Interviewer: Which surface of the target does this nanobody cover?

Designer: A mostly helical patch of 5-carboxymethyl-2-hydroxymuconate isomerase from Pseudomonadaceae, where nonpolar side chains lie beside charged ones. The structures and binding effects here may be believable, but all are computed and none measured.

Interviewer: The target sequence is MPHIAIDYTANLAGDLQPLGLPRKLHEAALALGVFPLNGLRTFARAIDHYHVGADTCDEAFIQIQVRIAPGRPEELRQRIVDTLFATAEQALATLIDKRPVGLQLEITEFDRRLTRMAGSLPTA

The starting nanobody is QVQLQESGGGLVQPGGSLRLSCAASGRIFSIIFGSWFRQAPGKEREFVAVAIWSVNLTFYADSVQGRFTVSRDDAKNTVYLQMNSLKPEDTAVYYCAILVDGEDGTWYSYWGQGTQVTVSS

Co-folded model of the target and the binder:
């Protein structure tokens, strides 16, 4: 099932939280019509120990890793990455304008044969 | 419960225009996004357009870019697909898909039943 993991340097915590990035990425991913509602997980983690670039002006970064099931065609994978990255850029526009921050998003495929799932979350 | 009413399809000549509507009714607080898909006979369903209103972004399939526009009317809980400069290749059943924030605080995903669009001379 797809995961969207957001890692950000802790110097962004106060500025980032009001922008609602996890919810906005969650909405955008569901809007693509290729992920099940109850199978999508989006989460964010603050990184307390980091070094970004030259470390001279309180540089920050946001790294977004999207993990999906294998087997989707290349055109669809490109649409997923483009849609989610544009969503992140738009959601973070005021932050990017205000201070030195890097943004990177990548998509990877997990190995279905080496993945196990259990629990009590609703199924669709 | 939520119900969808799709309308606006039909037969049109190449170069013509149609406007598809997808209206949601029921116990809805808001519509979170609206998306459009289509399926031609013997083909897989394909993405057409999506609007993500929380970030003011709209995405279109390459084949419809510049010709189709997604919009909404929040007062009517309705999503629209304006289709201009229609081509025979646009012939398909068009489906809207929406995500709603229900009055119970839960998200619900709904697909329309489909609207036929036929472009031929």
């Amino acid at each position: 099932m797809p995961h969207i993991a957001i890692d950000y340097t802790a110097n962004l915590a106060g500025d980032l939280q009001p922008l609602g990035l996890p919810r906005k990425l969650h909405e955008a991913a569901l809007a693509l019509g290729v992920f099940p509602l109850n199978g999508l997980r989006t989460f964010a983690r603050a990184i307390d120990h980091y070094h970004v670039g030259a470390d001279t002006c309180d540089e920050a970064f946001i790294q977004i890793q999207v993990r999906i099931a294998p087997g989707r065609p290349e055109e669809l994978r490109q649409r997923i990455v483009d849609t989610l990255f544009a969503t992140a850029e738009q959601a973070l526009a005021t932050l990017i304008d205000k201070r030195p921050v890097g943004l990177q998003l990548e998509i990877t495929e997990f190995d279905r044969r080496l993945t196990r799932m259990a629990g009590s979350l609703p199924t669709a | 419960q939520v119900q969808l009413q799709e309308s606006g399809g039909g037969l049109v000549q190449p170069g013509g225009s149609l406007r598809l509507s997808c209206a949601a009714s029921g116990r809805i607080f808001s519509i979170i996004f609206g998306s459009w898909f289509r399926q031609a006979p013997g083909k897989e369903r394909e993405f057409v357009a999506v609007a993500i209103w929380s970030v003011n972004l709209t995405f279109y399939a390459d084949s419809v870019q510049g010709r189709f526009t997604v919009s909404r009317d929040d007062a009517k809980n309705t999503v629209y697909l304006q289709m201009n400069s229609l081509k025979p290749e646009d012939t398909a059943v068009y489906y809207c898909a929406i995500l709603v924030d229900g009055e119970d605080g839960t998200w619900y995903s709904y697909w329309g039943q489909g609207t036929q669009v036929t472009v031929s001379s």

Numbering runs sequentially along each chain. How do they meet?

Designer: The binder's CDR1 and CDR3 loops cover the target's R23 to L37 stretch, while CDR2 bridges from there to the helix bearing T83 and Q90.

Interviewer: Does swapping S to L at binder position 109 favour complex formation?

Designer: Yes, the prediction favours it. Serine only grazes the target's L37, whereas leucine rests against it, probably burying more nonpolar surface. The binder's F33 also gains contact with the target's E27. This becomes the working design.

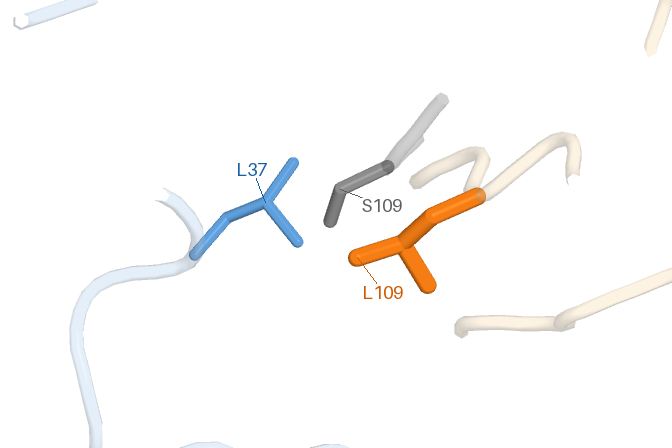
S to L at 109 beside target L37, with the old side chain gray, the new one orange and target residues blue. Only one of the repeated predictions is pictured each time, with dashes for its possible hydrogen bonds; the text goes by what most predictions agree on, which may be fewer bonds.

Interviewer: Would L to H at position 57, with W to Y at 107, be expected to raise or lower binding?

Designer: The prediction is that they lower it sharply. The leucine lay against the target's A86, T87 and Q90, and the tryptophan across R23, H26, E27 and L30. Both replacements are more polar, and no reliable placement emerges, but the blame can't be divided.

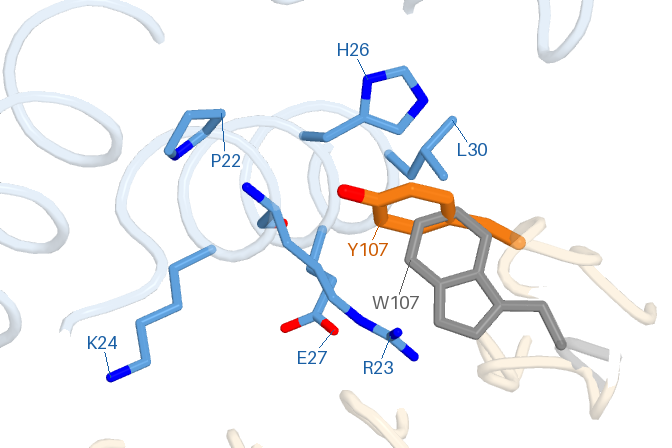
W to Y at 107, overlaid on the earlier pose near target R23, H26, E27 and L30.

Interviewer: Is L to A at position 57, with D to G at 101, a predicted gain-of-binding variant?

Designer: No, a heavy loss is predicted, with no dependable pose. Alanine is probably too short to fill leucine's place, and glycine cannot keep aspartate's salt bridge to the target's R23. Either could matter.

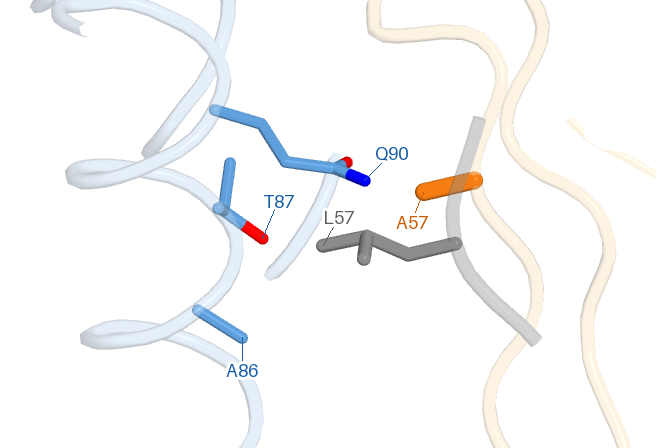
L to A at 57 near target A86, T87 and Q90.

Interviewer: Does recognition improve with I to K at position 32, F to I at 33 and I to V at 52?

Designer: No, modelled recognition is far worse. The old side chains gripped the target's E27, A28, L30 and A31. Now the nanobody sits differently, with its K32 on the target's Q90, I33 on A28 and V52 on T83.

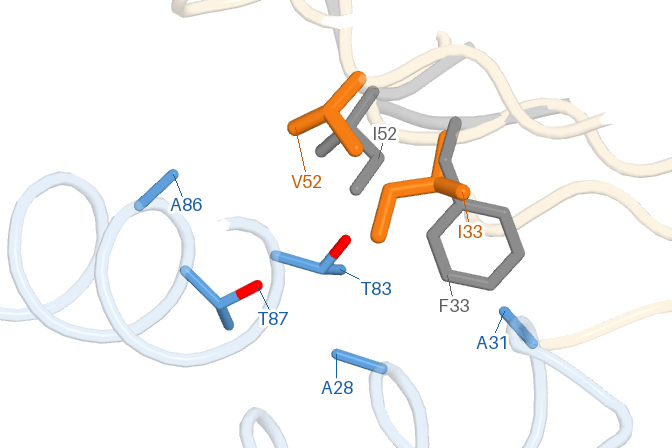
F to I at 33 and I to V at 52, superimposed near target A28, A31 and T83.

Interviewer: Is the complex favoured by I to L at both positions 32 and 52?

Designer: It is, in the prediction, and both swaps join the working design. Position 32 still meets the target's E27, while 52 keeps A28 but leaves A31. The binder's L99 gains the target's L30, and its L57 loses T87. These exchanges don't clearly explain the benefit.

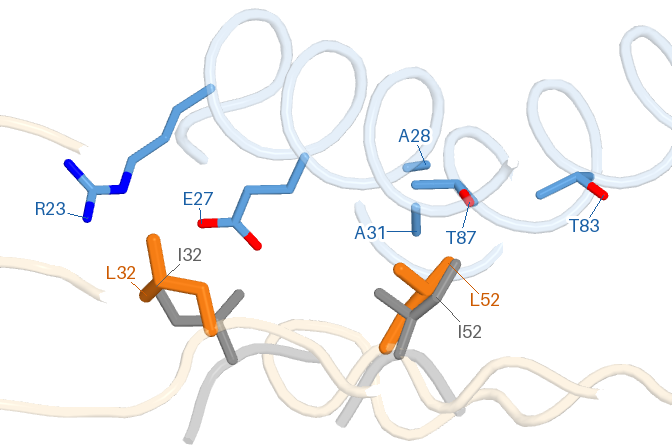
I to L at 32 and 52 near target E27, A28 and A31.

Interviewer: Which way would Y to G at position 108 be expected to move binding?

Designer: Probably neither way. Tyrosine has no lasting target contact and glycine merely brushes the target's L37, so the ring seems dispensable. The working design keeps tyrosine.

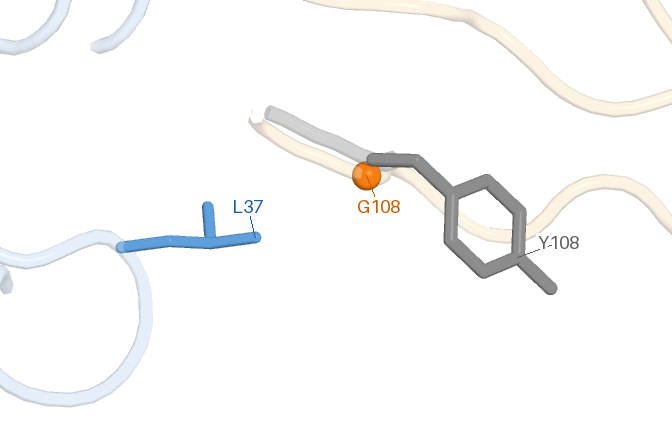
Y to G at 108 beside target L37.

Interviewer: Are D to Q at position 101 and W to H at 107 expected to gain binding?

Designer: No, they are predicted to lose it. Neutral glutamine gives up the salt bridge to the target's R23. Histidine hydrogen-bonds to R23, but lacks tryptophan's broad coverage of that helix, and the binder's L99 leaves the target's L30.

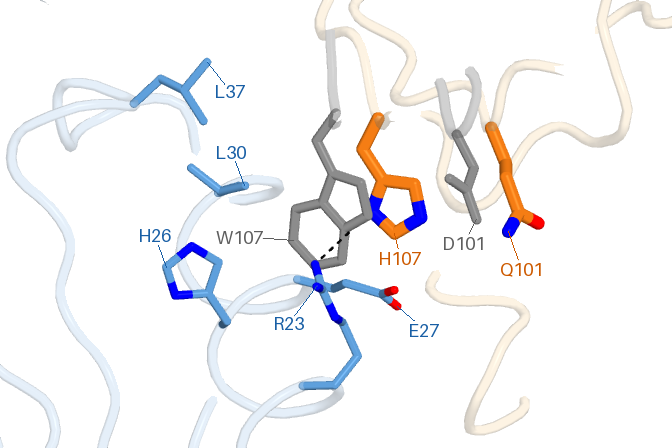
W to H at 107 and D to Q at 101 near target R23, H26, E27 and L30.

Interviewer: Is recognition better with W to K at position 53, W to R at 107 and Y to G at 108?

Designer: Yes, computed recognition improves, and all three enter the working design. Positions 53 and 108 make no lasting contact before or after. Arginine trades tryptophan's coverage for a salt bridge with the target's E27, while lying against R23 despite their shared positive charge. The binder's F47 also gains the target's L32. There are apparent costs: the binder's D101, L99 and W111 lose their contacts with R23, L30 and G33 respectively, and its D62 nears the similarly charged E75.

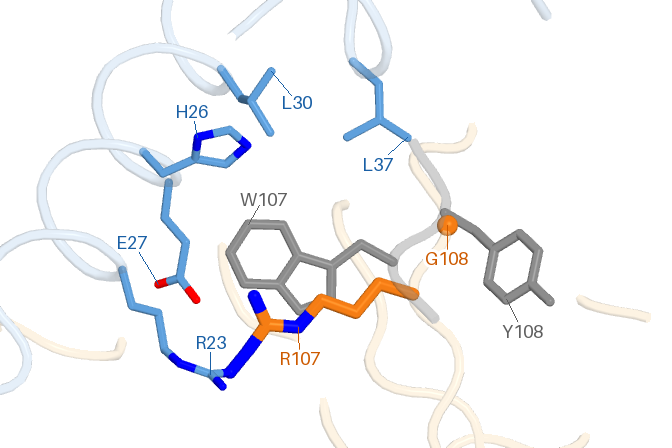
W to R at 107 and Y to G at 108 near target R23, E27 and L37.

Interviewer: Does going back from R to W at position 107 favour the complex?

Designer: The prediction strongly disfavours it. Tryptophan again covers the target's R23, H26 and L30, but the E27 salt bridge goes, as does the binder's F47 contact with the target's L32. This single swap shows arginine matters in this background, plausibly through charge pairing.

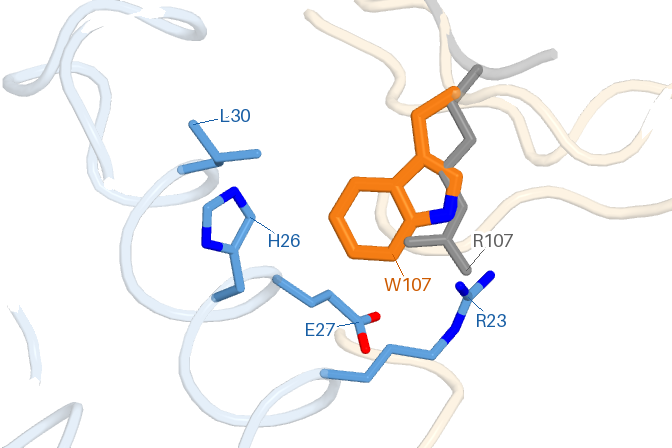
R to W at 107 near target R23, H26, E27 and L30.

Interviewer: Would F to G at position 33, S to R at 54 and R to K at 107 raise predicted binding?

Designer: They would likely leave it about unchanged, so the working design stands. Phenylalanine covered the target's E27, L30 and A31; glycine just skims A31. Lysine only grazes the target, but position 54, formerly touching K24, now also lies against R23 and salt-bridges E27. The binder's D62 pairs with the target's R79, and its F37 and V50 add nonpolar contacts. Gains may offset losses.

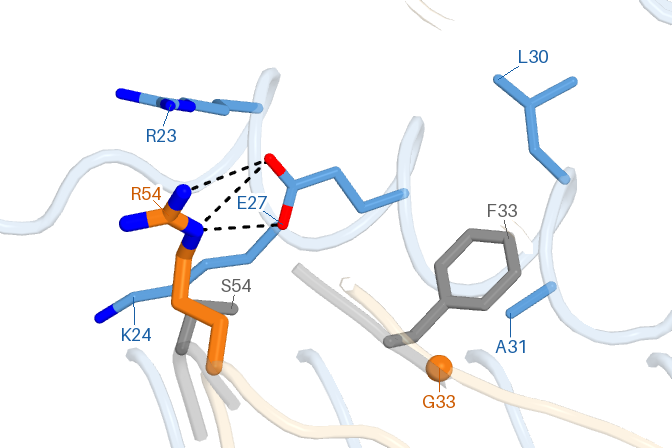
S to R at 54 and F to G at 33 near target R23, K24, E27 and A31.

Interviewer: Is there a computed binding gain from F to T at position 59 and L to T at 109?

Designer: No, a large loss is expected. Phenylalanine covered the target's T83 and A86, while threonine scarcely reaches T83. Position 109 loses what had become a faint touch on L37, and the binder's L57 leaves Q90. Smaller, more polar side chains probably leave this surface poorly covered.

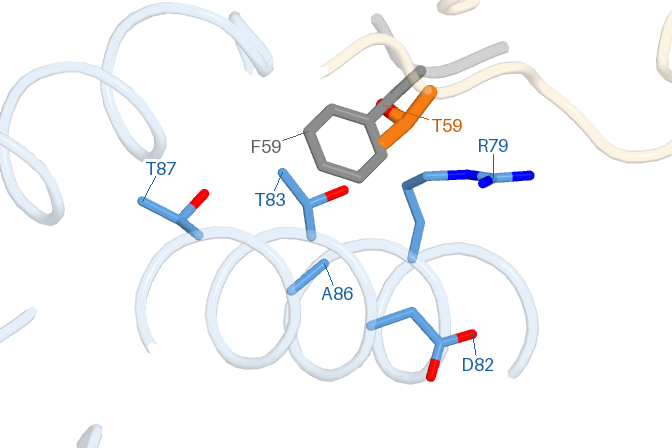
F to T at 59 near target T83 and A86.

Interviewer: Does F to V at position 33 improve recognition?

Designer: No, predicted recognition falls steeply, and the placement becomes uncertain. Valine presumably cannot replace the ring across the target's E27, L30 and A31. Glycine was tolerated here, but alongside swaps that may have compensated.

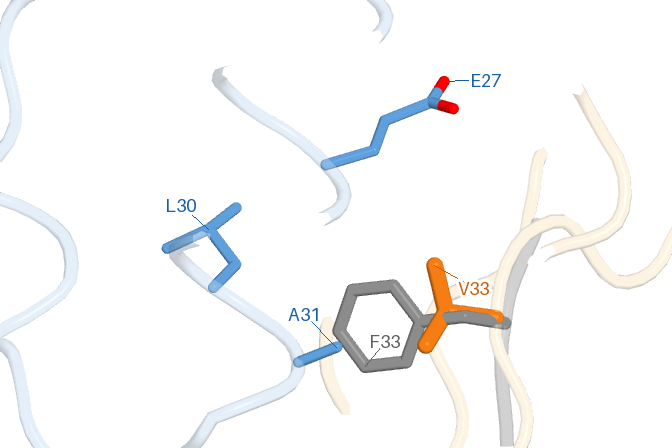
F to V at 33 near target E27, L30 and A31.

Interviewer: Is the complex favoured with L to F at position 32, F to N at 33 and L to A at 99?

Designer: It is heavily disfavoured in the model, with no trustworthy pose. All three old side chains touched the target's E27, L99 only lightly. Replacing the ring at 33 with a small polar amide is a plausible cause, though not isolated.

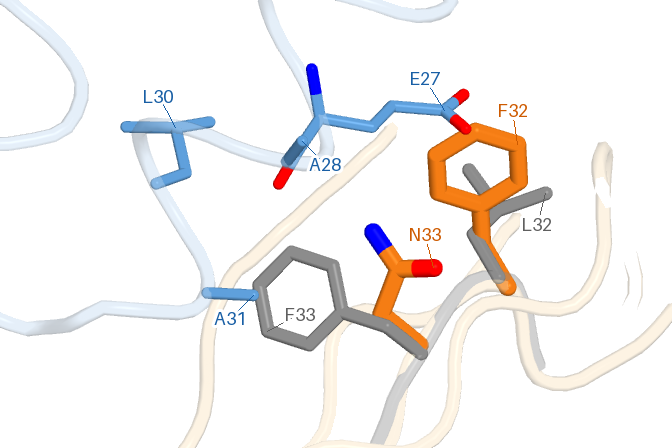
F to N at 33 and L to F at 32, overlaid on the earlier pose near target E27, L30 and A31.

Interviewer: Would S to Y at position 54, V to Y at 55 and R to Y at 107 be predicted to raise or lower binding?

Designer: They are expected to lower it greatly; no convincing arrangement appears. Valine nestled among the target's K24, T87, Q90 and A91, with serine also against K24. Tyrosines may crowd that spot, and the arginine that paired with E27 is gone too.

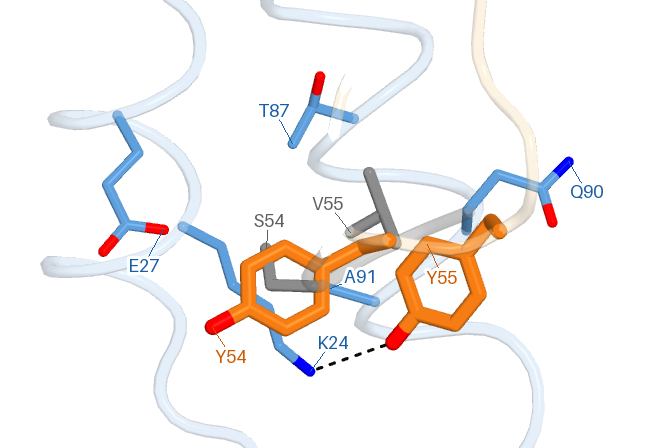
V to Y at 55 and S to Y at 54 near target K24, T87, Q90 and A91.

Interviewer: Do V to M at position 50, V to N at 55 and R to D at 107 make a predicted gain-of-binding variant?

Designer: No, predicted binding drops severely and the nanobody relocates. Position 50 moves from the target's A31 to P73 and L76, and 55 loses its niche. Aspartate, which would presumably repel E27, pairs with the target's R72 and R112 instead. New salt bridges need not mean a better design.

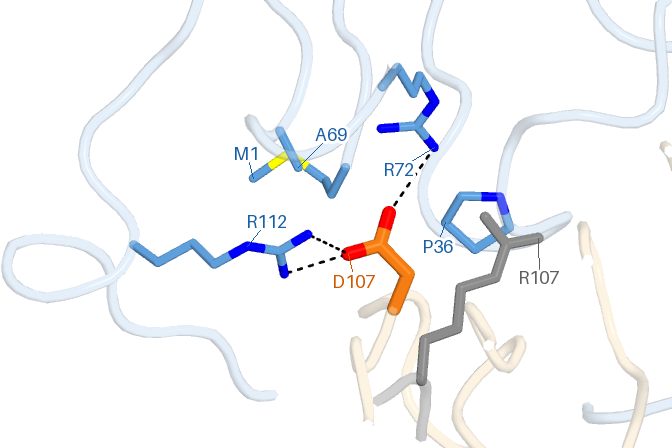
R to D at 107, superimposed near target P36, R72 and R112.

Interviewer: Is recognition improved by S to V at position 35, L to N at 57 and L to I at 99?

Designer: No, it is computed to worsen greatly, leaving the pose unresolved. Valine lacks the hydroxyl for serine's hydrogen bond to the target's A31 backbone, and asparagine is a polar substitute for leucine against A86 and Q90. Position 99 had only grazed E27.

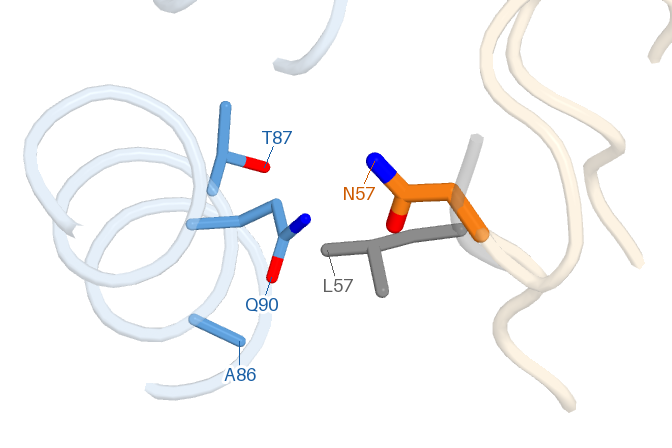
L to N at 57, overlaid on the earlier pose near target A86, T87 and Q90.

Interviewer: Do L to V at position 32 and F to H at 33 favour the complex?

Designer: They are predicted to disfavour it strongly, with no settled placement. Valine shortens the side chain facing the target's E27. Histidine keeps a ring, but perhaps one too polar for L30 and A31.

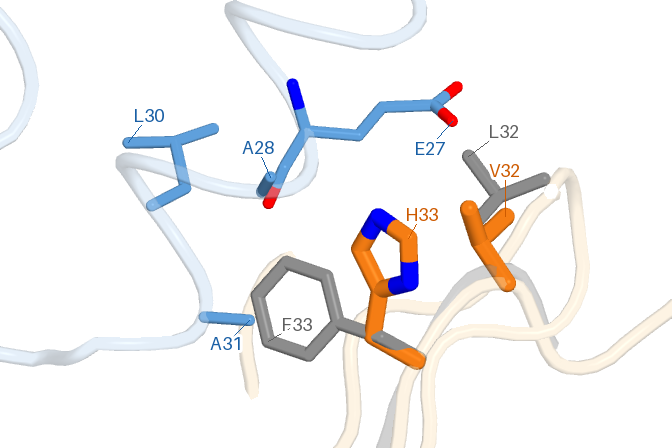
F to H at 33 and L to V at 32 near target E27, L30 and A31.

Interviewer: Would modelled binding rise or fall with F to Y at position 33 and L to K at 52?

Designer: Most likely fall a long way, with no credible pose. A hydroxyl is added where phenylalanine met the target's L30 and A31, and a charge where leucine met A28. Either may be costly to bury.

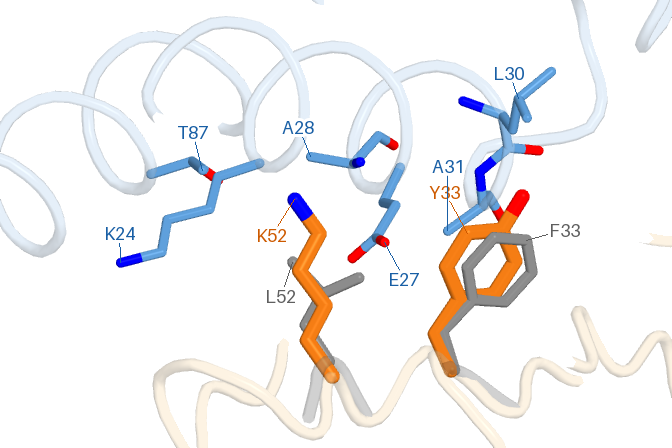
F to Y at 33 and L to K at 52, overlaid on the earlier pose near target A28, L30 and A31.

Interviewer: Which design comes out best overall?

Designer: The working design with leucines at 32, 52 and 109, plus K53, R107 and G108. It is predicted to bind far better than the start, with a confidently modelled interface.

Its sequence is QVQLQESGGGLVQPGGSLRLSCAASGRIFSILFGSWFRQAPGKEREFVAVALKSVNLTFYADSVQGRFTVSRDDAKNTVYLQMNSLKPEDTAVYYCAILVDGEDGTRGLYWGQGTQVTVSS

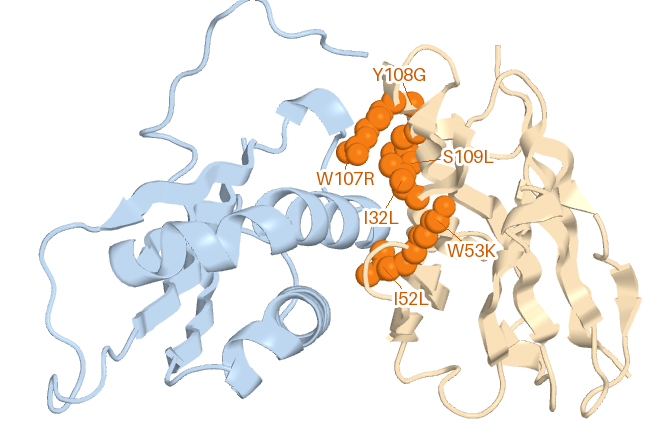
The final complex, with the target pale blue, the binder pale orange and side chains that differ from the start as orange spheres.

Interviewer: What does this target want from a binder?

Designer: The predictions favour nonpolar coverage of both helices, with a positive charge reaching the target's E27. Single swaps support arginine at binder position 107, phenylalanine at 33 and leucine at 109, although that leucine's contact later fades.

Combined swaps suggest keeping leucines at 32 and 52 against the target's E27 and A28, serine at 35 for the A31 backbone, and V55, L57 and F59 along the helix from T83 to A91. The framework's F37 and F47 cover the target's L32.

The predictions argue against shrinking those nonpolar side chains or making them polar without compensation, crowding positions 54 and 55 with rings, or placing a negative charge at 107.